Q: What is the target, and where does the binder sit?

A: It is a DUF6265 domain-containing protein from Parvularcula marina. The site spans strands and loops that mix aromatic, aliphatic and polar side chains. All structures and binding effects here are computed, and none has been checked by experiment.

Q: The target sequence is: MGAGAMLMSSAFAQNKSTEWSLDELAWLEGCWEGPAFDGFAKECWVTGPGGHMTGLLQLEEEGKIVFTEIFHLADFEEGPSLRVKHFNADMTSWEEKDGFHAFKLQRTEPGLGVFSGLTLRLEEDGRQTIELVLTNNEGERWTEAIVYERVSGPAK

The starting 74-residue minibinder, our first reference, is: GKNISALITLKKDKDGKEYYNVLMFVSDKESGPGDSEIYFLKIYADNADELVKKIMDAVGISEDDAEQIKKQIQ

Structure prediction before any mutation:
């Protein structure tokens, strides 16, 4: 009878909330910009082999570069994650030569990437919302939202 | 131990009093970067030693790990 096949499809679909696909983050490609913290950010992404994406961020405040970041988003040996290194305007790095920070990718959906400690979301109007989990002096966590608009032109 | 990356920026409040904004990325050195954490702190301090101590207390890191921060105050 057909009832068994319909139930099997329903049960199968309900297991998708913990799965990920880097293809669902391909919309990051290109350049974005918007206010961030007390400054203005510009962020660009390019696509590489196997869904490996590379990005850079420039944060400006009061006419000066505060810092830059280089990102790698990929399925690494330990699993999918967003890795970052930070640099001052003079190219001195925050992390040691072999050091970086990372946020594990937990789940994706069309236009959505949920990582440990941050979320990337493509809005219906074409903007990007980044939600960062930050911790303050008292150990309290909050979510800081950064909203980017896509910019026209070639990726940097 | 911990891997710590920080940007420490001197600011003034609305009354003209100086404070430090501290943006920190913290991860476990031995298990790999894993699930890094981000701190954003506002700290009043009169010198570098006091600033480092207040960061240690707020983040819960050891003095050995905090050596990584001292270089970035200069």
């Amino acid at each position: 009878m057909g009832a068994g096949a319909m139930l099997m499809s329903s049960a199968f679909a309900q297991n998708k909330s913990t799965e990920w696909s880097l293809d669902e983050l391909a919309w990051l490609e290109g350049c974005w910009e918007g206010p961030a913290f007390d400054g203005f950010a510009k962020e660009c992404w390019v696509t590489g082999p196997g869904g490996h994406m590379t990005g850079l961020l420039q944060l400006e405040e009061e006419g000066k570069i505060v810092f830059t970041e280089i990102f790698h988003l990929a399925d690494f040996e330990e699993g999918p994650s967003l890795r970052v290194k930070h640099f001052n305007a003079d190219m001195t790095s925050w992390e040691e030569k072999d050091g970086f920070h990372a946020f594990k990718l937990q789940r994706t959906e069309p236009g959505l990437g949920v990582f440990s400690g941050l979320t990337l979301r493509l809005e219906e109007d074409g903007r990007q919302t980044i939600e960062l989990v930050l911790t303050n002096n008292e150990g309290e966590r909050w979510t800081e939202a950064i909203v980017y608009e896509r910019v026209s032109g070639p990726a940097k | 131990g911990k891997n710590i990356s920080a940007l420490i920026t001197l600011k003034k409040d609305k009354d003209g009093k100086e404070y430090y904004n501290v943006l920190m990325f913290v991860s476990d050195k031995e298990s790999g970067p894993g699930d890094s954490e981000i701190y954003f702190l506002k700290i009043y301090a009169d010198n570098a030693d006091e600033l480092v101590k207040k960061i240690m207390d707020a983040v819960g890191i050891s003095e050995d790990d905090a050596e990584q921060i001292k270089k970035q105050i200069q």

Does binding survive the binder substitutions F25P/G34Y intact?

A: Binder Phe25 lies against target His86, Trp94, His101 and Phe103, while Gly34, in a binder loop, only grazes the surface. No, predicted binding weakens. Pro25 keeps only His101, although Tyr34 reaches target Glu78, Phe100 and Lys104. Losing the ring and putting proline in a strand may both cost.

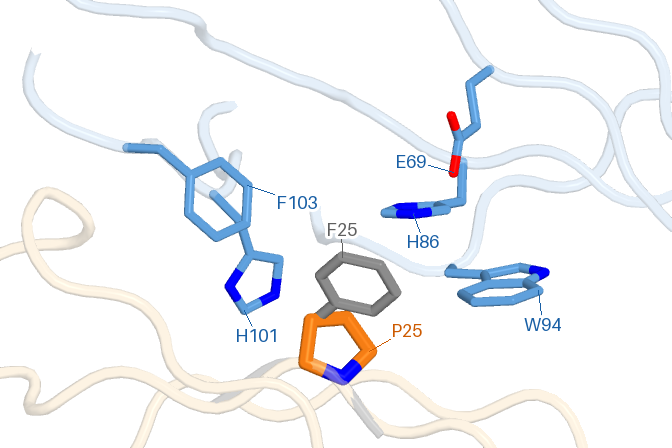
F25P is shown with the old side chain gray, the new one orange, and target His86, Trp94, His101 and Phe103 blue. In every panel, a dashed line is a polar contact in that particular model; a bond that most other predictions lack is treated as absent in the text.

Q: Is the binder worse than the reference after N3E/F25G?

A: Binder Asn3 skims target His101, and Phe25 occupies the aromatic patch. Yes, it is predicted to bind worse. Glu3 gains target Glu95, Gly99, His101 and a hydrogen bond to the Glu96 backbone, but Gly25 all but vacates the patch, which probably outweighs that.

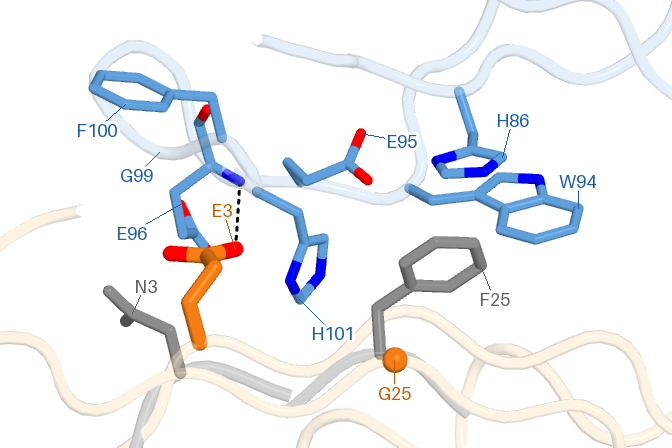
N3E/F25G is shown with target His86, Trp94, Glu95 and His101.

Q: What is the verdict on A6I/I38T: tighter, looser or the same?

A: Binder Ala6 brushes target Trp94, and Ile38, in the binder's third strand, rests against target Phe103 and Leu134. Far looser, by prediction. Ile6 remains marginal. Thr38 keeps Leu134 and a backbone hydrogen bond with target Thr135 but loses Phe103, suggesting that a smaller, polar side chain suits this greasy spot poorly.

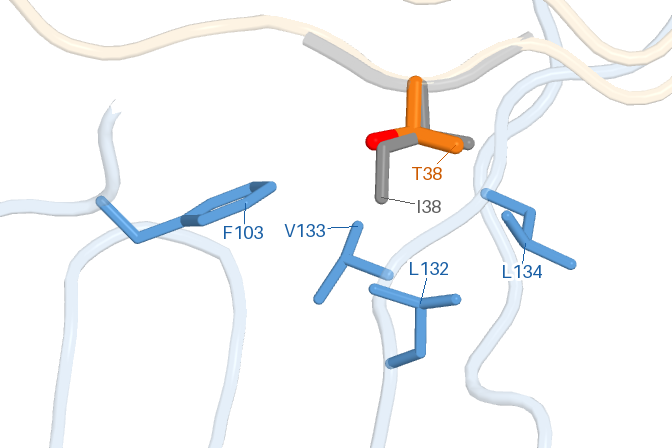
I38T is shown with target Phe103, Leu132 and Leu134.

Q: Does F25Y/K71N weaken or strengthen binding?

A: Binder Phe25 fills the aromatic patch, and Lys71, in the binder's second helix, just reaches target Glu96. Neither; predicted binding is steady, so the reference stays. Tyr25 preserves the ring contacts and hydrogen-bonds to target Glu69 and His86, while Asn71 makes no lasting contact. The new bonds may only repay the cost of taking the hydroxyl out of water.

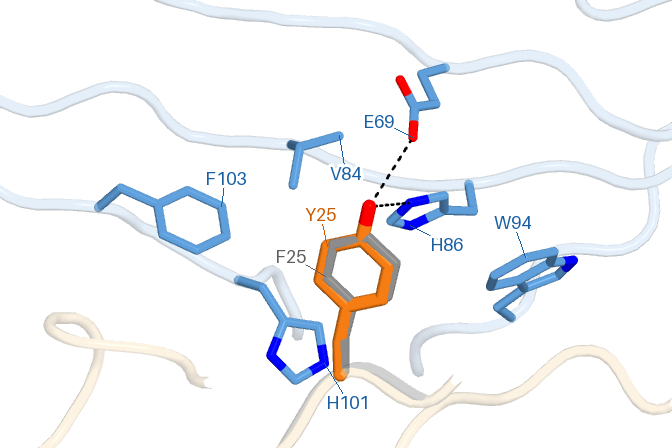
F25Y is shown with target Glu69, His86, Trp94, His101 and Phe103.

Q: Does binding come through G34Y/Q68K intact?

A: Binder Gly34 lightly touches target Ala102, Phe103 and Lys104, and binder Gln68 has no regular partner. Yes, it is predicted to be about unchanged. Tyr34 leans on target Glu78 and Lys104, apparently to little benefit, and Lys68 stays unengaged.

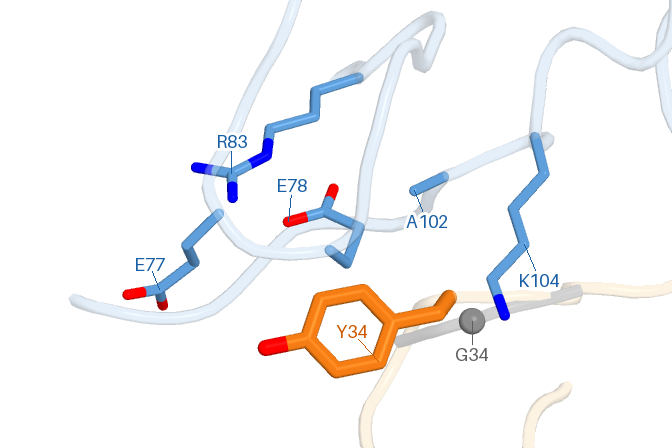
G34Y is shown with target Glu78, Ala102 and Lys104.

Q: Does L23F/F25S make a worse binder than the reference?

A: Binder Leu23 meets target Phe67, along the same strand as Phe25 in the aromatic patch. Yes, modelled binding is far worse. Phe23 shifts to target Phe37, Trp94 and Leu132, and Ser25 holds only target His101. Binder Ser36 also loses its backbone pairing with target Ala102. A ring at 23 seemingly cannot replace the one at 25.

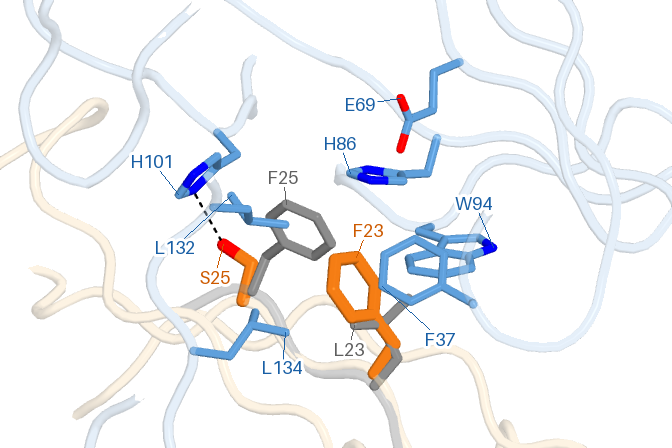
L23F/F25S is shown with target Phe37, Trp94, His101 and Leu132.

Q: Is binding tighter, looser or the same with A6V/K71R?

A: Binder Ala6 and Lys71 only brush target Trp94 and Glu96, respectively. The prediction is about the same. Val6 and Arg71 are equally peripheral, which probably explains it.

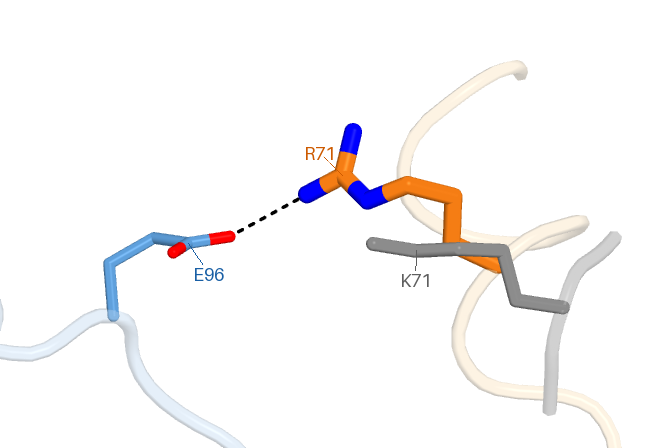
K71R is shown with target Glu96.

Q: Does F25S/L41F strengthen or weaken binding?

A: Binder Phe25 covers the aromatic patch, and binder Leu41 lies along target Asn136 and Asn137. It weakens predicted binding. Phe41 keeps both neighbours, but binder Lys42 loses its backbone hydrogen bond to Asn137. Ser25 retains only target His101, so the missing ring is again a likely cause.

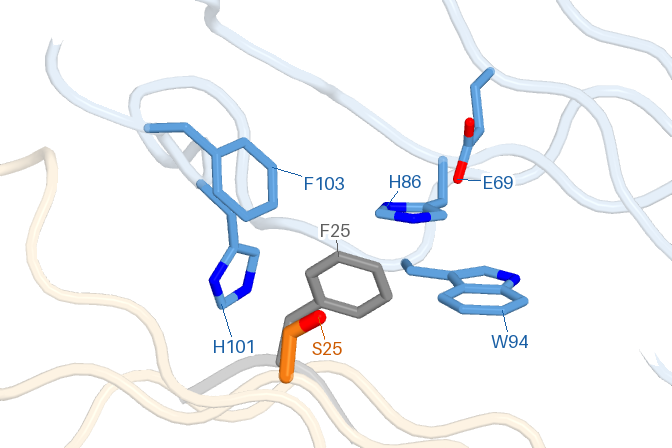
F25S is shown with target His86, Trp94, His101 and Phe103.

Q: Does binding survive L7I/S36M intact?

A: Binder Leu7 touches target Phe67 and Trp94. Binder Ser36 hydrogen-bonds to target His101 and the Ala102 backbone, and touches Phe103. No, it is expected to weaken. Ile7 adds target Val66, but Met36 loses those hydrogen bonds and binder Phe25 parts from Phe103. Methionine may unsettle the loop's fit.

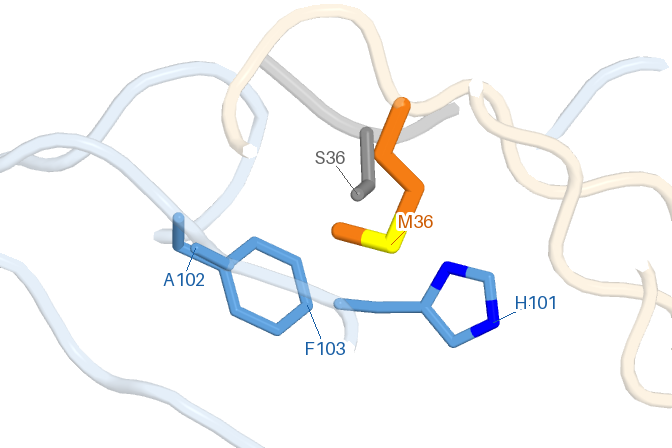
S36M is shown with target His101, Ala102 and Phe103.

Q: Is A6I/F40L a worse binder than the reference?

A: Binder Ala6 grazes target Trp94, while binder Phe40 rests on target Trp142 and pairs backbones with Thr135. No, it is predicted to bind better, and it becomes the reference. Leu40 keeps both contacts and adds target Phe37 and Leu134, and binder Leu23 gains Trp94. Since Ile6 remains marginal, a better hydrophobic fit by leucine is the likelier reason, though neither substitution is tested alone.

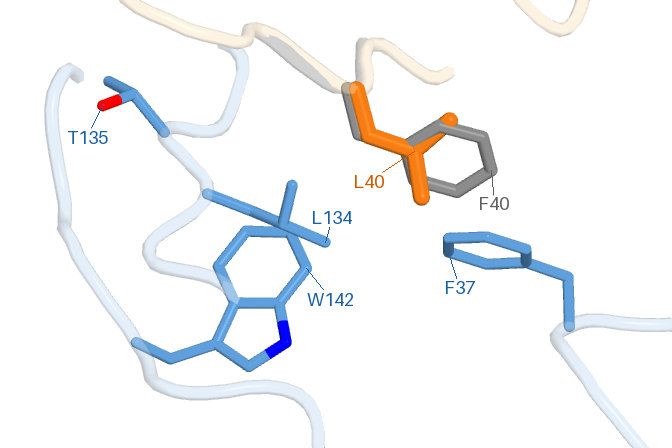
F40L is shown with target Phe37, Leu134, Thr135 and Trp142.

Q: On this new reference, is V26E/L41R tighter, looser or the same?

A: Binder Val26 skims target His101, and binder Leu41 meets target Asn136 and Asn137. Much looser, in the prediction. Glu26 still hardly touches, Arg41 keeps only Asn137, and binder Phe25 loses a backbone hydrogen bond to His101. These modest changes don't explain so large a drop; charges replacing hydrophobic strand residues might disturb the binder's fold.

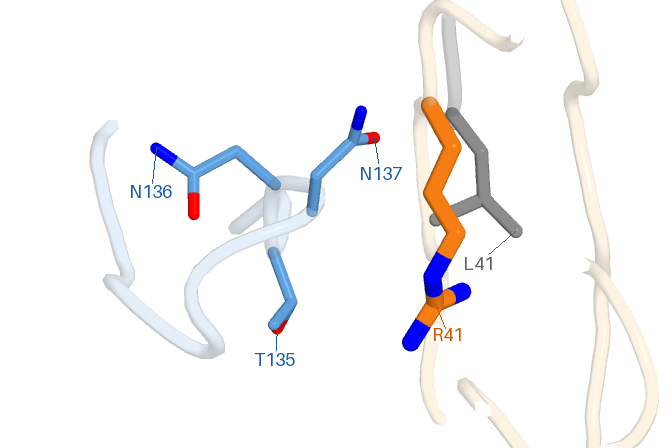
L41R is shown with target Thr135, Asn136 and Asn137.

Q: Does D35Q/S36R weaken or strengthen binding?

A: Binder Asp35 forms a salt bridge with target Lys104, and binder Ser36 bonds to target His101 and Ala102. Neither; computed binding holds steady. The bridge disappears and binder Phe25 loses some contacts, but Arg36 hydrogen-bonds to target Ser116 and the Ala102 backbone, perhaps compensating.

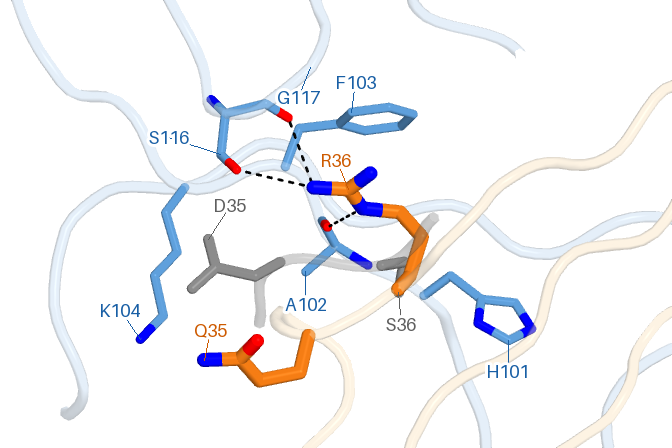
D35Q/S36R is shown with target Ala102, Phe103, Lys104 and Ser116.

Q: Does binding stay intact with D35N/L40M?

A: Binder Asp35 pairs with target Lys104, and binder Leu40 nestles among target Phe37, Leu134 and Trp142. Yes, predicted binding is about the same. Asn35 trades the salt bridge for a backbone bond with target Ala102. Met40 gives up Leu134 but keeps both aromatic neighbours, which may suffice.

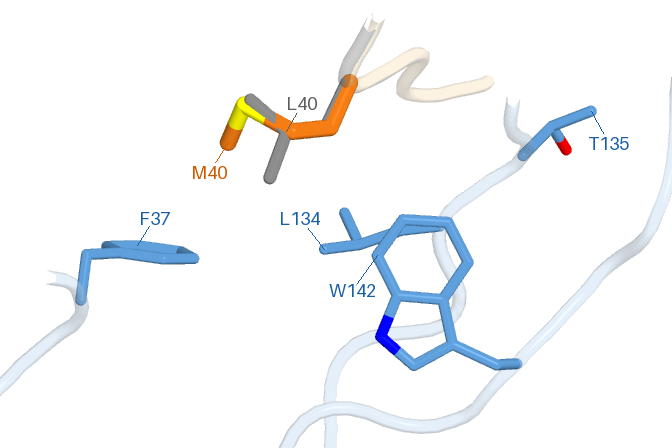
L40M is shown with target Phe37, Leu134 and Trp142.

Q: Is the binder worse than the reference after S36I/I38Y?

A: Binder Ser36 bonds to target His101 and Ala102, and binder Ile38 bridges target Phe103 and Leu134. Yes, it is predicted to be far worse. Ile36 loses the hydrogen bonds, Tyr38 swaps Phe103 for target Leu132, and binder Phe25 also loses Phe103. The larger side chains probably crowd this region.

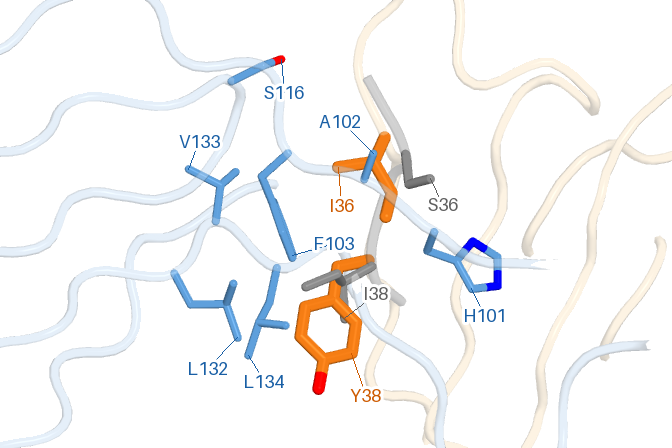
S36I/I38Y is shown with target His101, Phe103, Leu132 and Leu134.

Q: What about I38F/L41F: tighter, looser or the same?

A: Binder Ile38 contacts target Phe103 and Leu134, and binder Leu41 contacts target Asn136 and Asn137. Far looser, as modelled. Phe41 keeps its partners, but Phe38 loses Leu134. Binder Phe25 loses Phe103, and binder Ser36 its backbone pairing with target Ala102. Hydrophobicity at 38 seems insufficient without a matching shape.

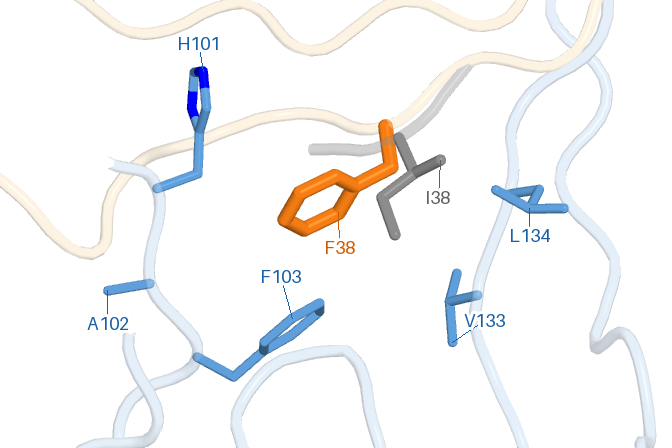
I38F is shown with target Ala102, Phe103 and Leu134.

Q: Does T9Q/S36A weaken or strengthen binding?

A: Binder Thr9 has no persistent contact, while binder Ser36 bonds to target His101 and Ala102. It strengthens predicted binding, and this variant becomes the reference. Gln9 hydrogen-bonds to target Glu61. Ala36 keeps the backbone pairing with Ala102 and contact with target Phe103, while binder Ser27 now bonds to His101. Glutamine's reach, alanine's compact fit or both could account for the gain.

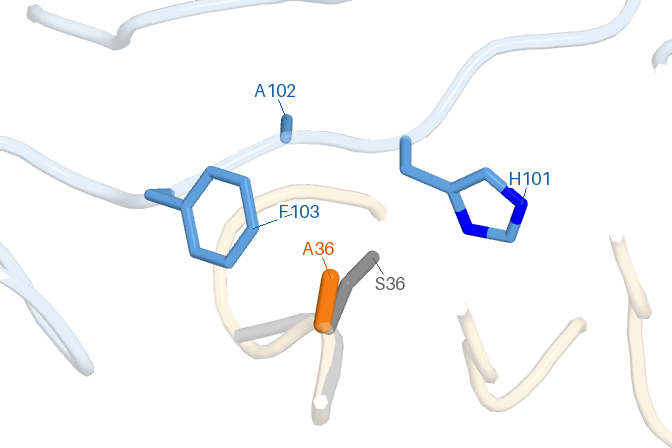
S36A is shown with target His101, Ala102 and Phe103.

Q: Does that reference's binding survive G34Y/I38T intact?

A: Binder Gly34 now pairs backbones with target Lys104, and binder Ile38 still spans target Phe103 and Leu134. No, predicted binding weakens sharply. Tyr34 exchanges the backbone bond for contacts with target Glu78, Phe100, Ala102 and Lys104, and Thr38 again loses Phe103. I38T is the likelier cause, as both variants carrying it fall steeply.

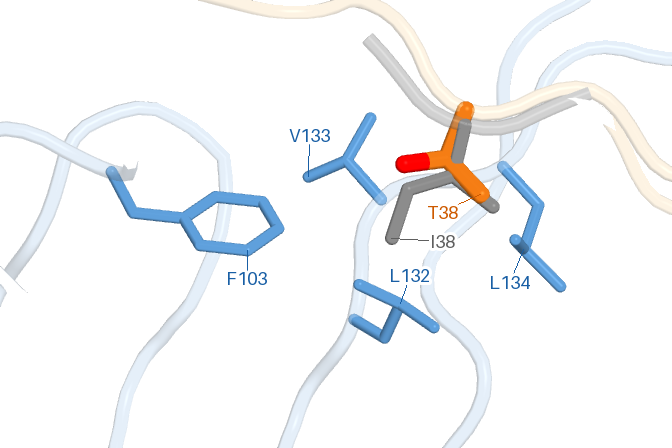
I38T is shown with target Phe103, Leu132 and Leu134.

Q: Which design is best overall?

A: The best predicted binder carries A6I/T9Q/S36A/F40L, and its interface is modelled with confidence. Its sequence is: GKNISILIQLKKDKDGKEYYNVLMFVSDKESGPGDAEIYLLKIYADNADELVKKIMDAVGISEDDAEQIKKQIQ

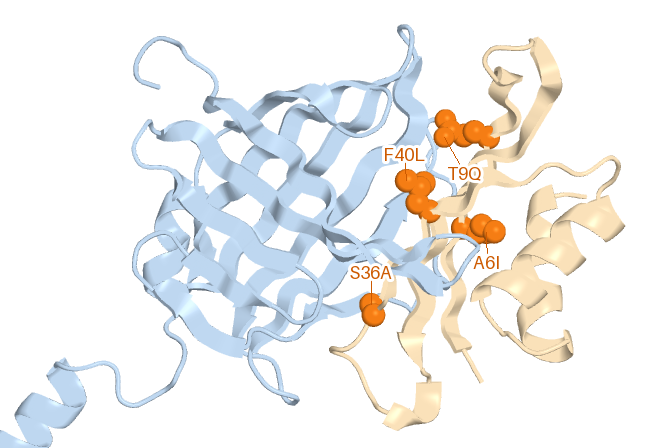
The whole final complex is shown with the target pale blue, the binder pale orange, and side chains that differ from the start as orange spheres.

Q: What does this target want from a binder?

A: The substitutions come in pairs, so preferences at single positions are inferences. The predictions favor an aromatic ring, Phe or Tyr, at binder position 25, facing target His86, His101 and Phe103. They favor isoleucine at 38, touching both target Phe103 and Leu134, and leucine or methionine at 40, against target Phe37 and Trp142. Backbone hydrogen bonds from 38 and 40 to target Thr135 hold that strand alongside the target.

Around this core, they favor a residue at 36 that keeps a hydrogen bond to the target Ala102 backbone, with alanine there and glutamine at 9, reaching target Glu61, as the best combination. Binder positions 68 and 71 appear tolerant. The predictions argue against removing the ring at 25, placing threonine or an aromatic at 38, putting bulky hydrophobic residues at 36, or introducing charges at 26 and 41 together.